# Design review: a nanobody against bacterial thioredoxin

The target is a bacterial thioredoxin, a member of a family of small proteins best known for thiol-disulfide exchange.

Target sequence: MAKFGELISAEKPVLIDFYTDYNDTESTIGTLRNVAAALGDKAKVIKIDIKKNEMLADALRVKGNPTFMIYKNGEMKWRQTGFQDANTLIGLVQQYV

The binder is a nanobody (VHH) of 126 residues.

Starting design: EVQLVESGGGVVQPGGSLRLSCAASGFTVSFSVMYWYRQAAGIERELIASISSFGGIYYVKSVKGRFTISRDNSENTMYLQMNSLRAEDTGLYYCAKPESDGIEEYDPRGKPIGYWGQGTLVTVSS

Residues are numbered sequentially along each chain, not by an antibody scheme. The site on the target includes a strand running from V45 to D49, followed by K51, K52 and N53. Alongside lie Y19 on another strand, helical residues from D21 to A37, and a loop containing G40 and D41.

In the starting design, the binder's CDR3 loop lies along the V45 to D49 strand, making backbone hydrogen bonds through its own G102, E104 and Y106. CDR2 covers target D21, K51 and the surface around E26 and I29, while CDR1 reaches target K52.

All structures and binding changes described here are computed from a model of the interface, and none is measured. Each variant is built on and compared with the reference, the best design so far, which at first is the starting design.

## CDR3 along the target strand

It seems that E105F/Y106F, when placed in the reference, is strongly unfavorable to predicted binding. In the reference, binder E105 forms a salt bridge with target K44 and rests against I46. Binder Y106 lies among target L32, A36, V45 and K47, with its backbone bonded to that of V45. The edits remove a charge and a hydroxyl from adjacent positions, but the model cannot place the variant reliably, and the loss cannot be assigned to either edit alone.

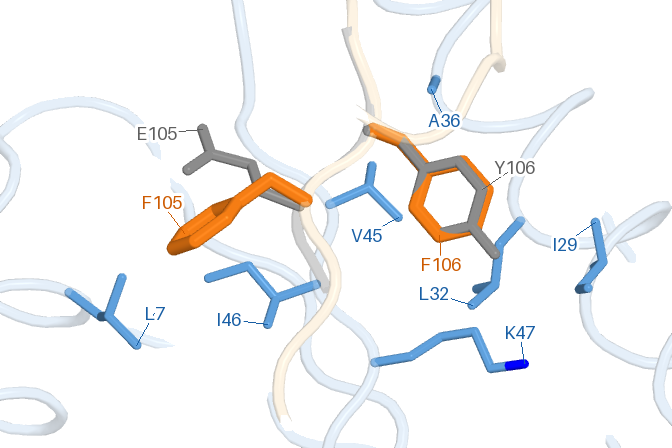
E105F/Y106F near target L32, A36, V45, I46 and K47, with old side chains in gray, new ones in orange and target residues in blue. In every panel, a dashed line is a polar contact in that particular model; only those that persist from model to model count as bonds in the text.

One would expect the G102Q variant, compared with the reference, to bind the target about as tightly. Binder G102 makes backbone hydrogen bonds to target D49 and N53. Glutamine keeps the bond to N53, loses the one to D49 and leans against target K52. Elsewhere, binder D101 gains a backbone hydrogen bond to target K52, and binder Y106 reaches target R33. The new contacts may offset the lost strand pairing, and the edit is not carried forward.

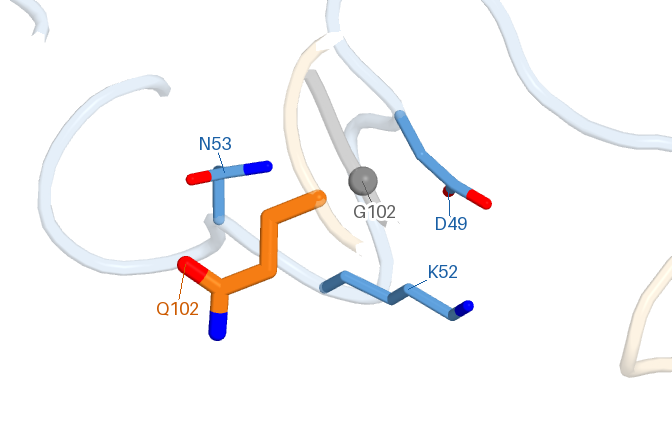
G102Q beside target D49, K52 and N53.

The predicted binding outcome for Y106V, with the reference as the point of comparison, is a loss. The tyrosine spans target L32 and A36 on the helix and V45 and K47 on the strand. Valine is hydrophobic but much shorter, so it probably cannot cover both surfaces. That reading rests on the old contacts, since the variant's bound arrangement is uncertain.

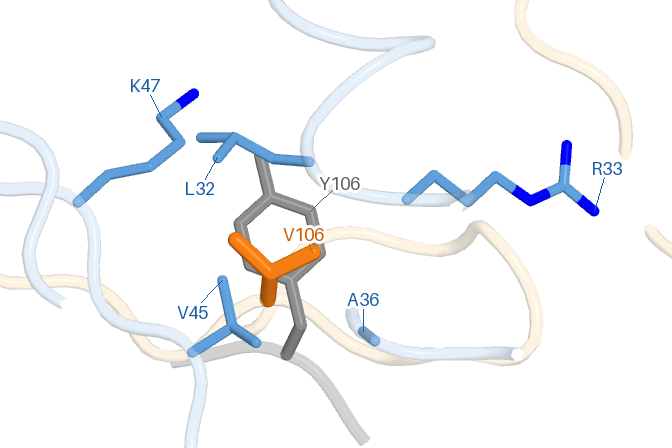
Y106V among target L32, R33, A36, V45 and K47.

## The loops around target K52

S32E/G102D appears strongly unfavorable to predicted binding when placed in the reference. Binder S32, in CDR1, only grazes target K52, while binder G102 pairs with the backbone of target D49. Acidic side chains might seem suited to a nearby lysine, but an aspartate at binder position 102 could also be repelled by target D49. No dependable complex emerges to test that idea, and the effects of the two edits are not separated.

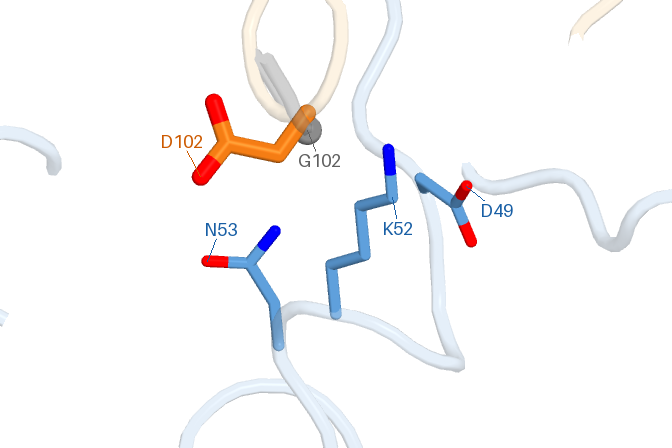
The G102D edit with target D49, K52 and N53.

The D101K variant would be expected to bind the target more weakly than the reference. Binder D101, in CDR3, lies against target K52, in a stretch that also carries K51. Lysine reverses the charge next to these basic residues, a plausible cost, although the model does not settle on a position for the variant.

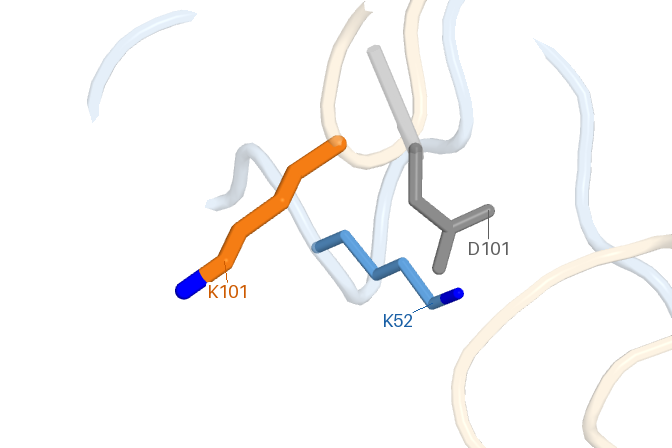
D101K next to target K52.

Set against the reference, the computed binding outcome for G55P/D101S is a loss. Binder G55, in CDR2, has no persistent contact with the target, but proline there would restrict the loop's backbone. Serine at binder position 101 stays small and polar while giving up the negative charge near target K52. Either could matter, and the variant's contacts are too uncertain to decide between them.

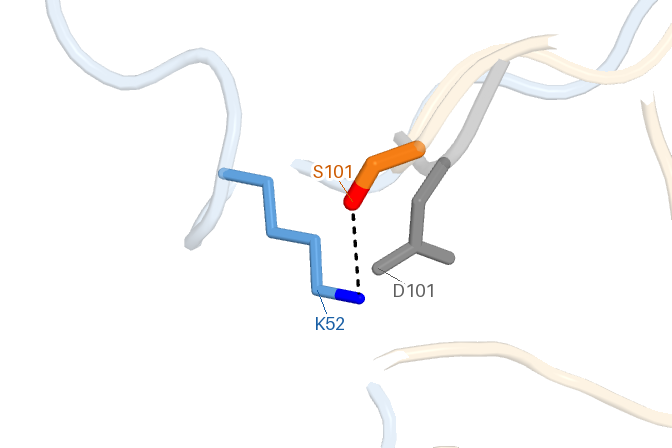
The D101S edit next to target K52.

## CDR3 side chains from target G40 to K52

It seems that E104F, placed in the reference, is unfavorable to modelled binding. Binder E104 pairs with target K47 through the backbone, which phenylalanine could in principle also do. With no reliable structure for the variant, the contacts do not explain the result. A rigid ring may simply suit this position less well than a flexible, polar chain.

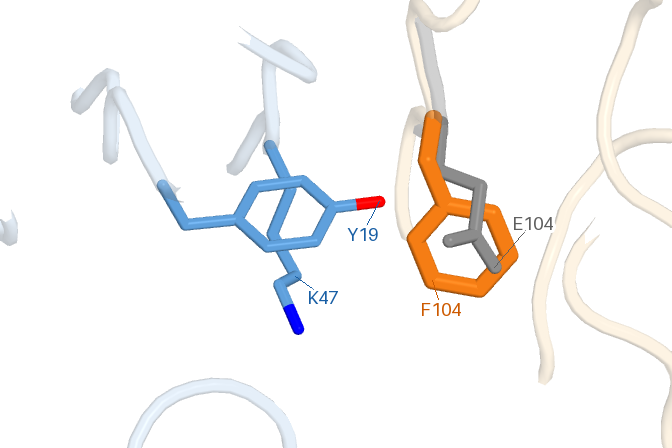
E104F with target Y19 and K47.

One would expect the E105Y variant to bind the target far more weakly than the reference. The edit removes the carboxylate that pairs with target K44 and puts a large ring where glutamate lies against target I46. The model gives no trustworthy placement for it. Both this variant and E105F/Y106F fare very badly, which suggests that an aromatic ring fits poorly at binder position 105, though neither separates the added bulk from the lost charge.

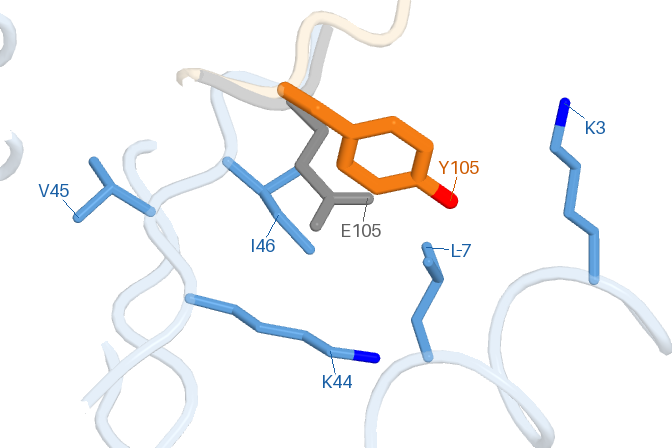
E105Y near target K3, L7, K44, V45 and I46.

For P108L, the predicted binding outcome relative to the reference is a loss. Binder P108 sits against the target loop at G40. Proline offers a compact nonpolar surface and stiffens its own backbone, whereas leucine is larger and more mobile. The variant's geometry is unresolved, so a poorer fit or a looser CDR3 is only an inference.

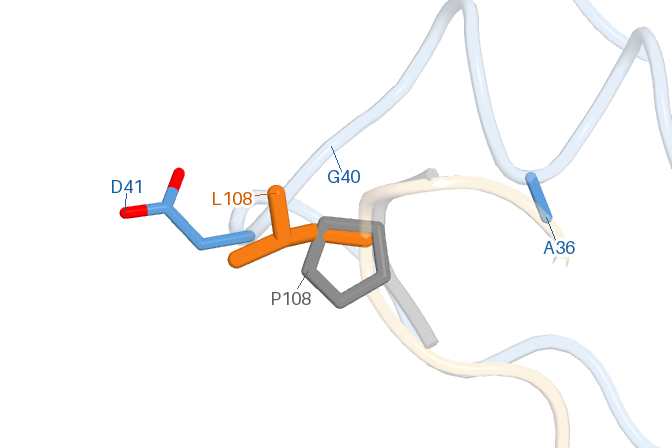
P108L beside target A36, G40 and D41.

Placed in the reference, D101R appears unfavorable to predicted binding. Like lysine, arginine puts a long, positive side chain where aspartate meets target K52. Its own contacts cannot be read with confidence, but the shared outcome is consistent with a preference for the acid.

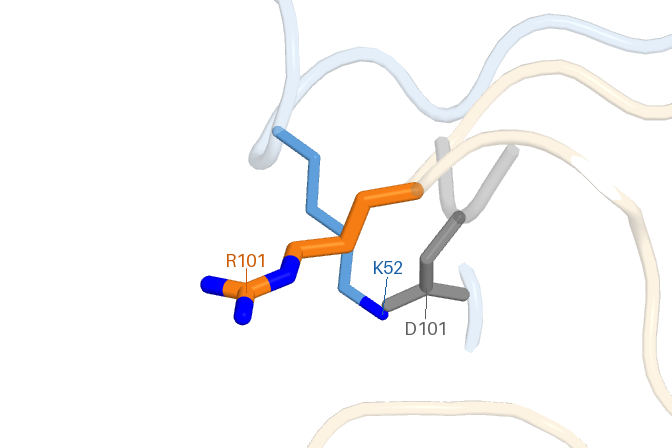
D101R next to target K52.

Compared with the reference, the E104Y variant is expected to bind more weakly. Whether the backbone pairing with target K47 survives is unknown, because the complex is poorly defined. Tyrosine loses as phenylalanine does, so adding a hydroxyl does not seem to make a ring acceptable at binder position 104.

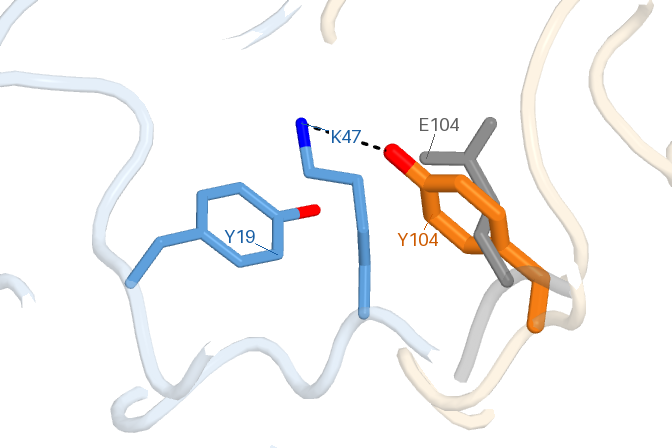
E104Y with target Y19 and K47.

The modelled binding outcome for D101Q, with the reference as the baseline, is a loss. Glutamine brings no positive charge toward target K52, so repulsion alone cannot account for all the losses at binder position 101. The aspartate's negative charge, its short reach or both probably contribute, though there is no firm structure of the variant to confirm this.

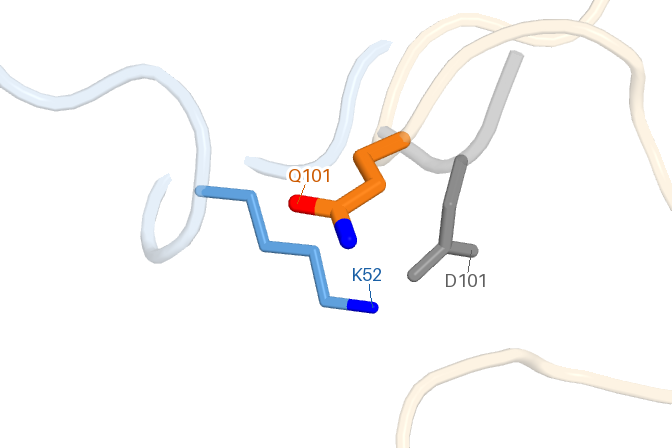
D101Q next to target K52.

It seems that D101W/P108W, when placed in the reference, is highly unfavorable to computed binding. Bulky indole rings replace the small side chains that meet target K52 and G40, and the model finds no convincing way to seat the binder. Both positions have already responded poorly to single edits, so both may contribute, in unknown shares.

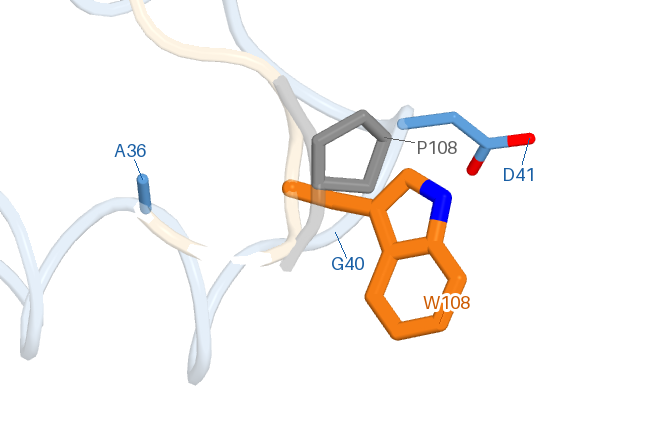
The P108W edit beside target A36, G40 and D41.

One would expect the E105I variant, compared with the reference, to bind the target more tightly. Isoleucine gives up the salt bridge with target K44 and keeps the contact with target I46. Nearby, binder E104 gains a hydrogen bond to target Y19, while binder I103 loses its contact with target I48.

The salt bridge therefore looks dispensable. A branched aliphatic side chain favors an extended backbone and matches the nonpolar target I46, which could explain why it succeeds where the larger aromatic rings do not. E105I is carried forward, and this variant becomes the reference.

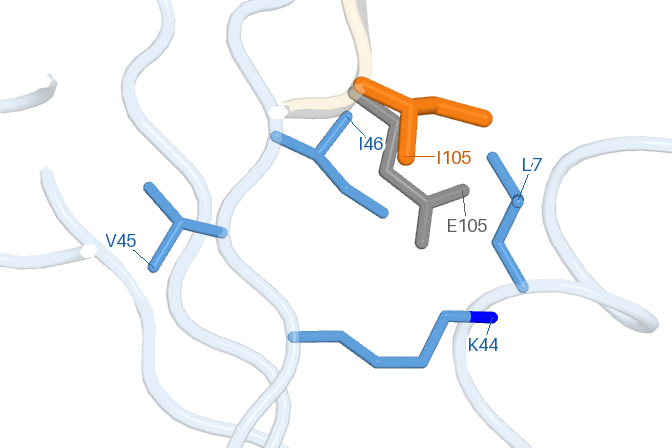
E105I near target L7, K44, V45 and I46.

## CDR2 around target D21

The predicted binding outcome for F54Y, judged against the reference carrying E105I, is a gain. In that reference, binder F54 lies against target K51 and K52. Tyrosine keeps those contacts, also meets target D21 and D49, and forms a hydrogen bond with D49. Binder S53 gains a hydrogen bond to target K52 as well.

A ring with a polar tip plausibly suits this patch, where the hydrocarbon stems of lysines lie close to carboxylates. F54Y joins E105I in the reference.

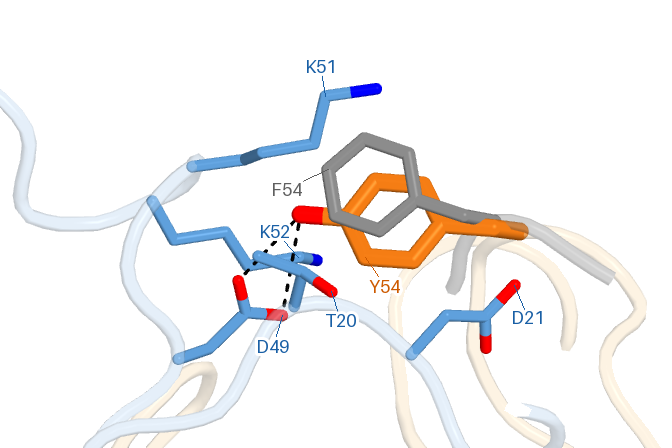
F54Y among target T20, D21, D49, K51 and K52.

Y54T/Y58M seems unfavorable to predicted binding when placed in this reference. Binder Y54 covers target D21, D49, K51 and K52, whereas threonine only brushes D21 and makes no hydrogen bond to D49. Binder Y58 rests on target E26 and I29, and methionine retains only E26. Both edits shrink the surface that CDR2 covers, a likely reason for the loss, although neither is tested alone. The reference keeps both tyrosines.

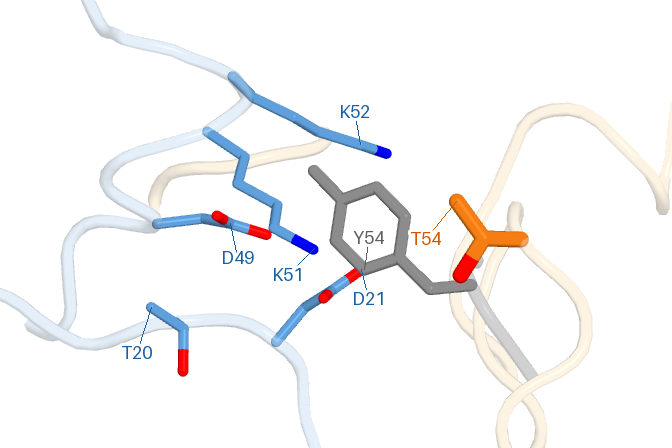
The Y54T edit among target T20, D21, D49, K51 and K52.

## The surface around target Y19

The Y35A/E104R variant would be expected to bind the target more tightly than the reference. Binder position 35, in CDR1, has no consistent target contact as either tyrosine or alanine. Binder R104 keeps the glutamate's hydrogen bond to target Y19 and its backbone pairing with target K47, but no longer packs against that lysine and brings a like charge close to it.

The surrounding interface also shifts. Binder Y54 gains contact with target Y22, and binder E99 forms a hydrogen bond to target Y19 while approaching the similarly charged target D49. Binder S52, S53 and Y54 lose their hydrogen bonds to target D21, K52 and D49, respectively. These mixed changes do not clearly explain the gain, and neither edit can be credited alone. Both are carried forward into the reference.

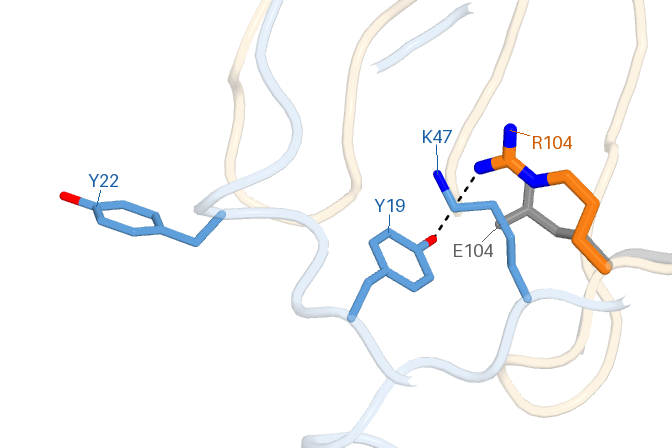
The E104R edit with target Y19, Y22 and K47.

With the updated reference as the point of comparison, the computed binding outcome for S53T/E99Y is a large loss. Binder S53 now makes both backbone and side-chain hydrogen bonds to target D21, and threonine's extra methyl group could crowd them. Tyrosine at binder position 99, in CDR3, removes the like charge near target D49 but may disrupt the hydrogen bond to target Y19. The variant cannot be placed with any certainty, so both explanations remain open and neither edit is kept.

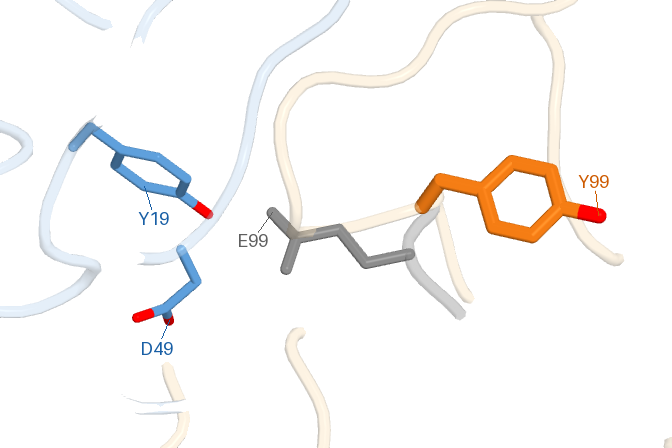
The E99Y edit with target Y19 and D49, shown with the variant laid onto the earlier design's pose.

## The whole interface

The best design of the series is Y35A/F54Y/E104R/E105I. Its predicted binding is far better than that of the starting design, and its interface is modelled with confidence.

Final design: EVQLVESGGGVVQPGGSLRLSCAASGFTVSFSVMAWYRQAAGIERELIASISSYGGIYYVKSVKGRFTISRDNSENTMYLQMNSLRAEDTGLYYCAKPESDGIRIYDPRGKPIGYWGQGTLVTVSS

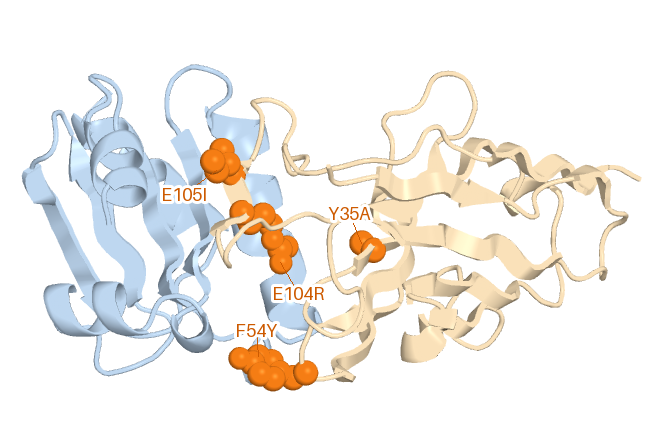
The whole final complex, with the target in pale blue, the binder in pale orange and the side chains of Y35A/F54Y/E104R/E105I as orange spheres.

## What the target asks of a binder

The predictions favor a CDR3 that pairs with the target strand, with the backbones of binder G102, R104 and Y106 bonded to target D49, K47 and V45, respectively. Nonpolar contacts surround that pairing. Binder Y106 bridges the strand and the target helix at L32, R33 and A36, binder I103 meets target K3 and L7, and the compact binder P108 rests on target G40 and D41. At binder position 105, isoleucine is preferred to the salt-bridging glutamate.

The polar positions are also selective. Binder position 101 does best as aspartate, which in the final complex forms a salt bridge with target K3. Binder position 104 appears to suit a long, flexible side chain that can bond to target Y19, with arginine supported only together with Y35A. In CDR2, the predictions favor tyrosine at 54 over the target's charged patch. They also support keeping binder Y58 against target E26 and I29, binder S53 at target D21 and binder E99 at target Y19, although the evidence for these comes from paired edits.

On the binder, the predictions argue against aromatic rings at 104 or 105, basic residues or glutamine at 101, valine at 106, bulkier replacements for P108, and removing both of the rings at 54 and 58. They also disfavor adding acids at 32 and 102 together, despite the target's nearby lysines.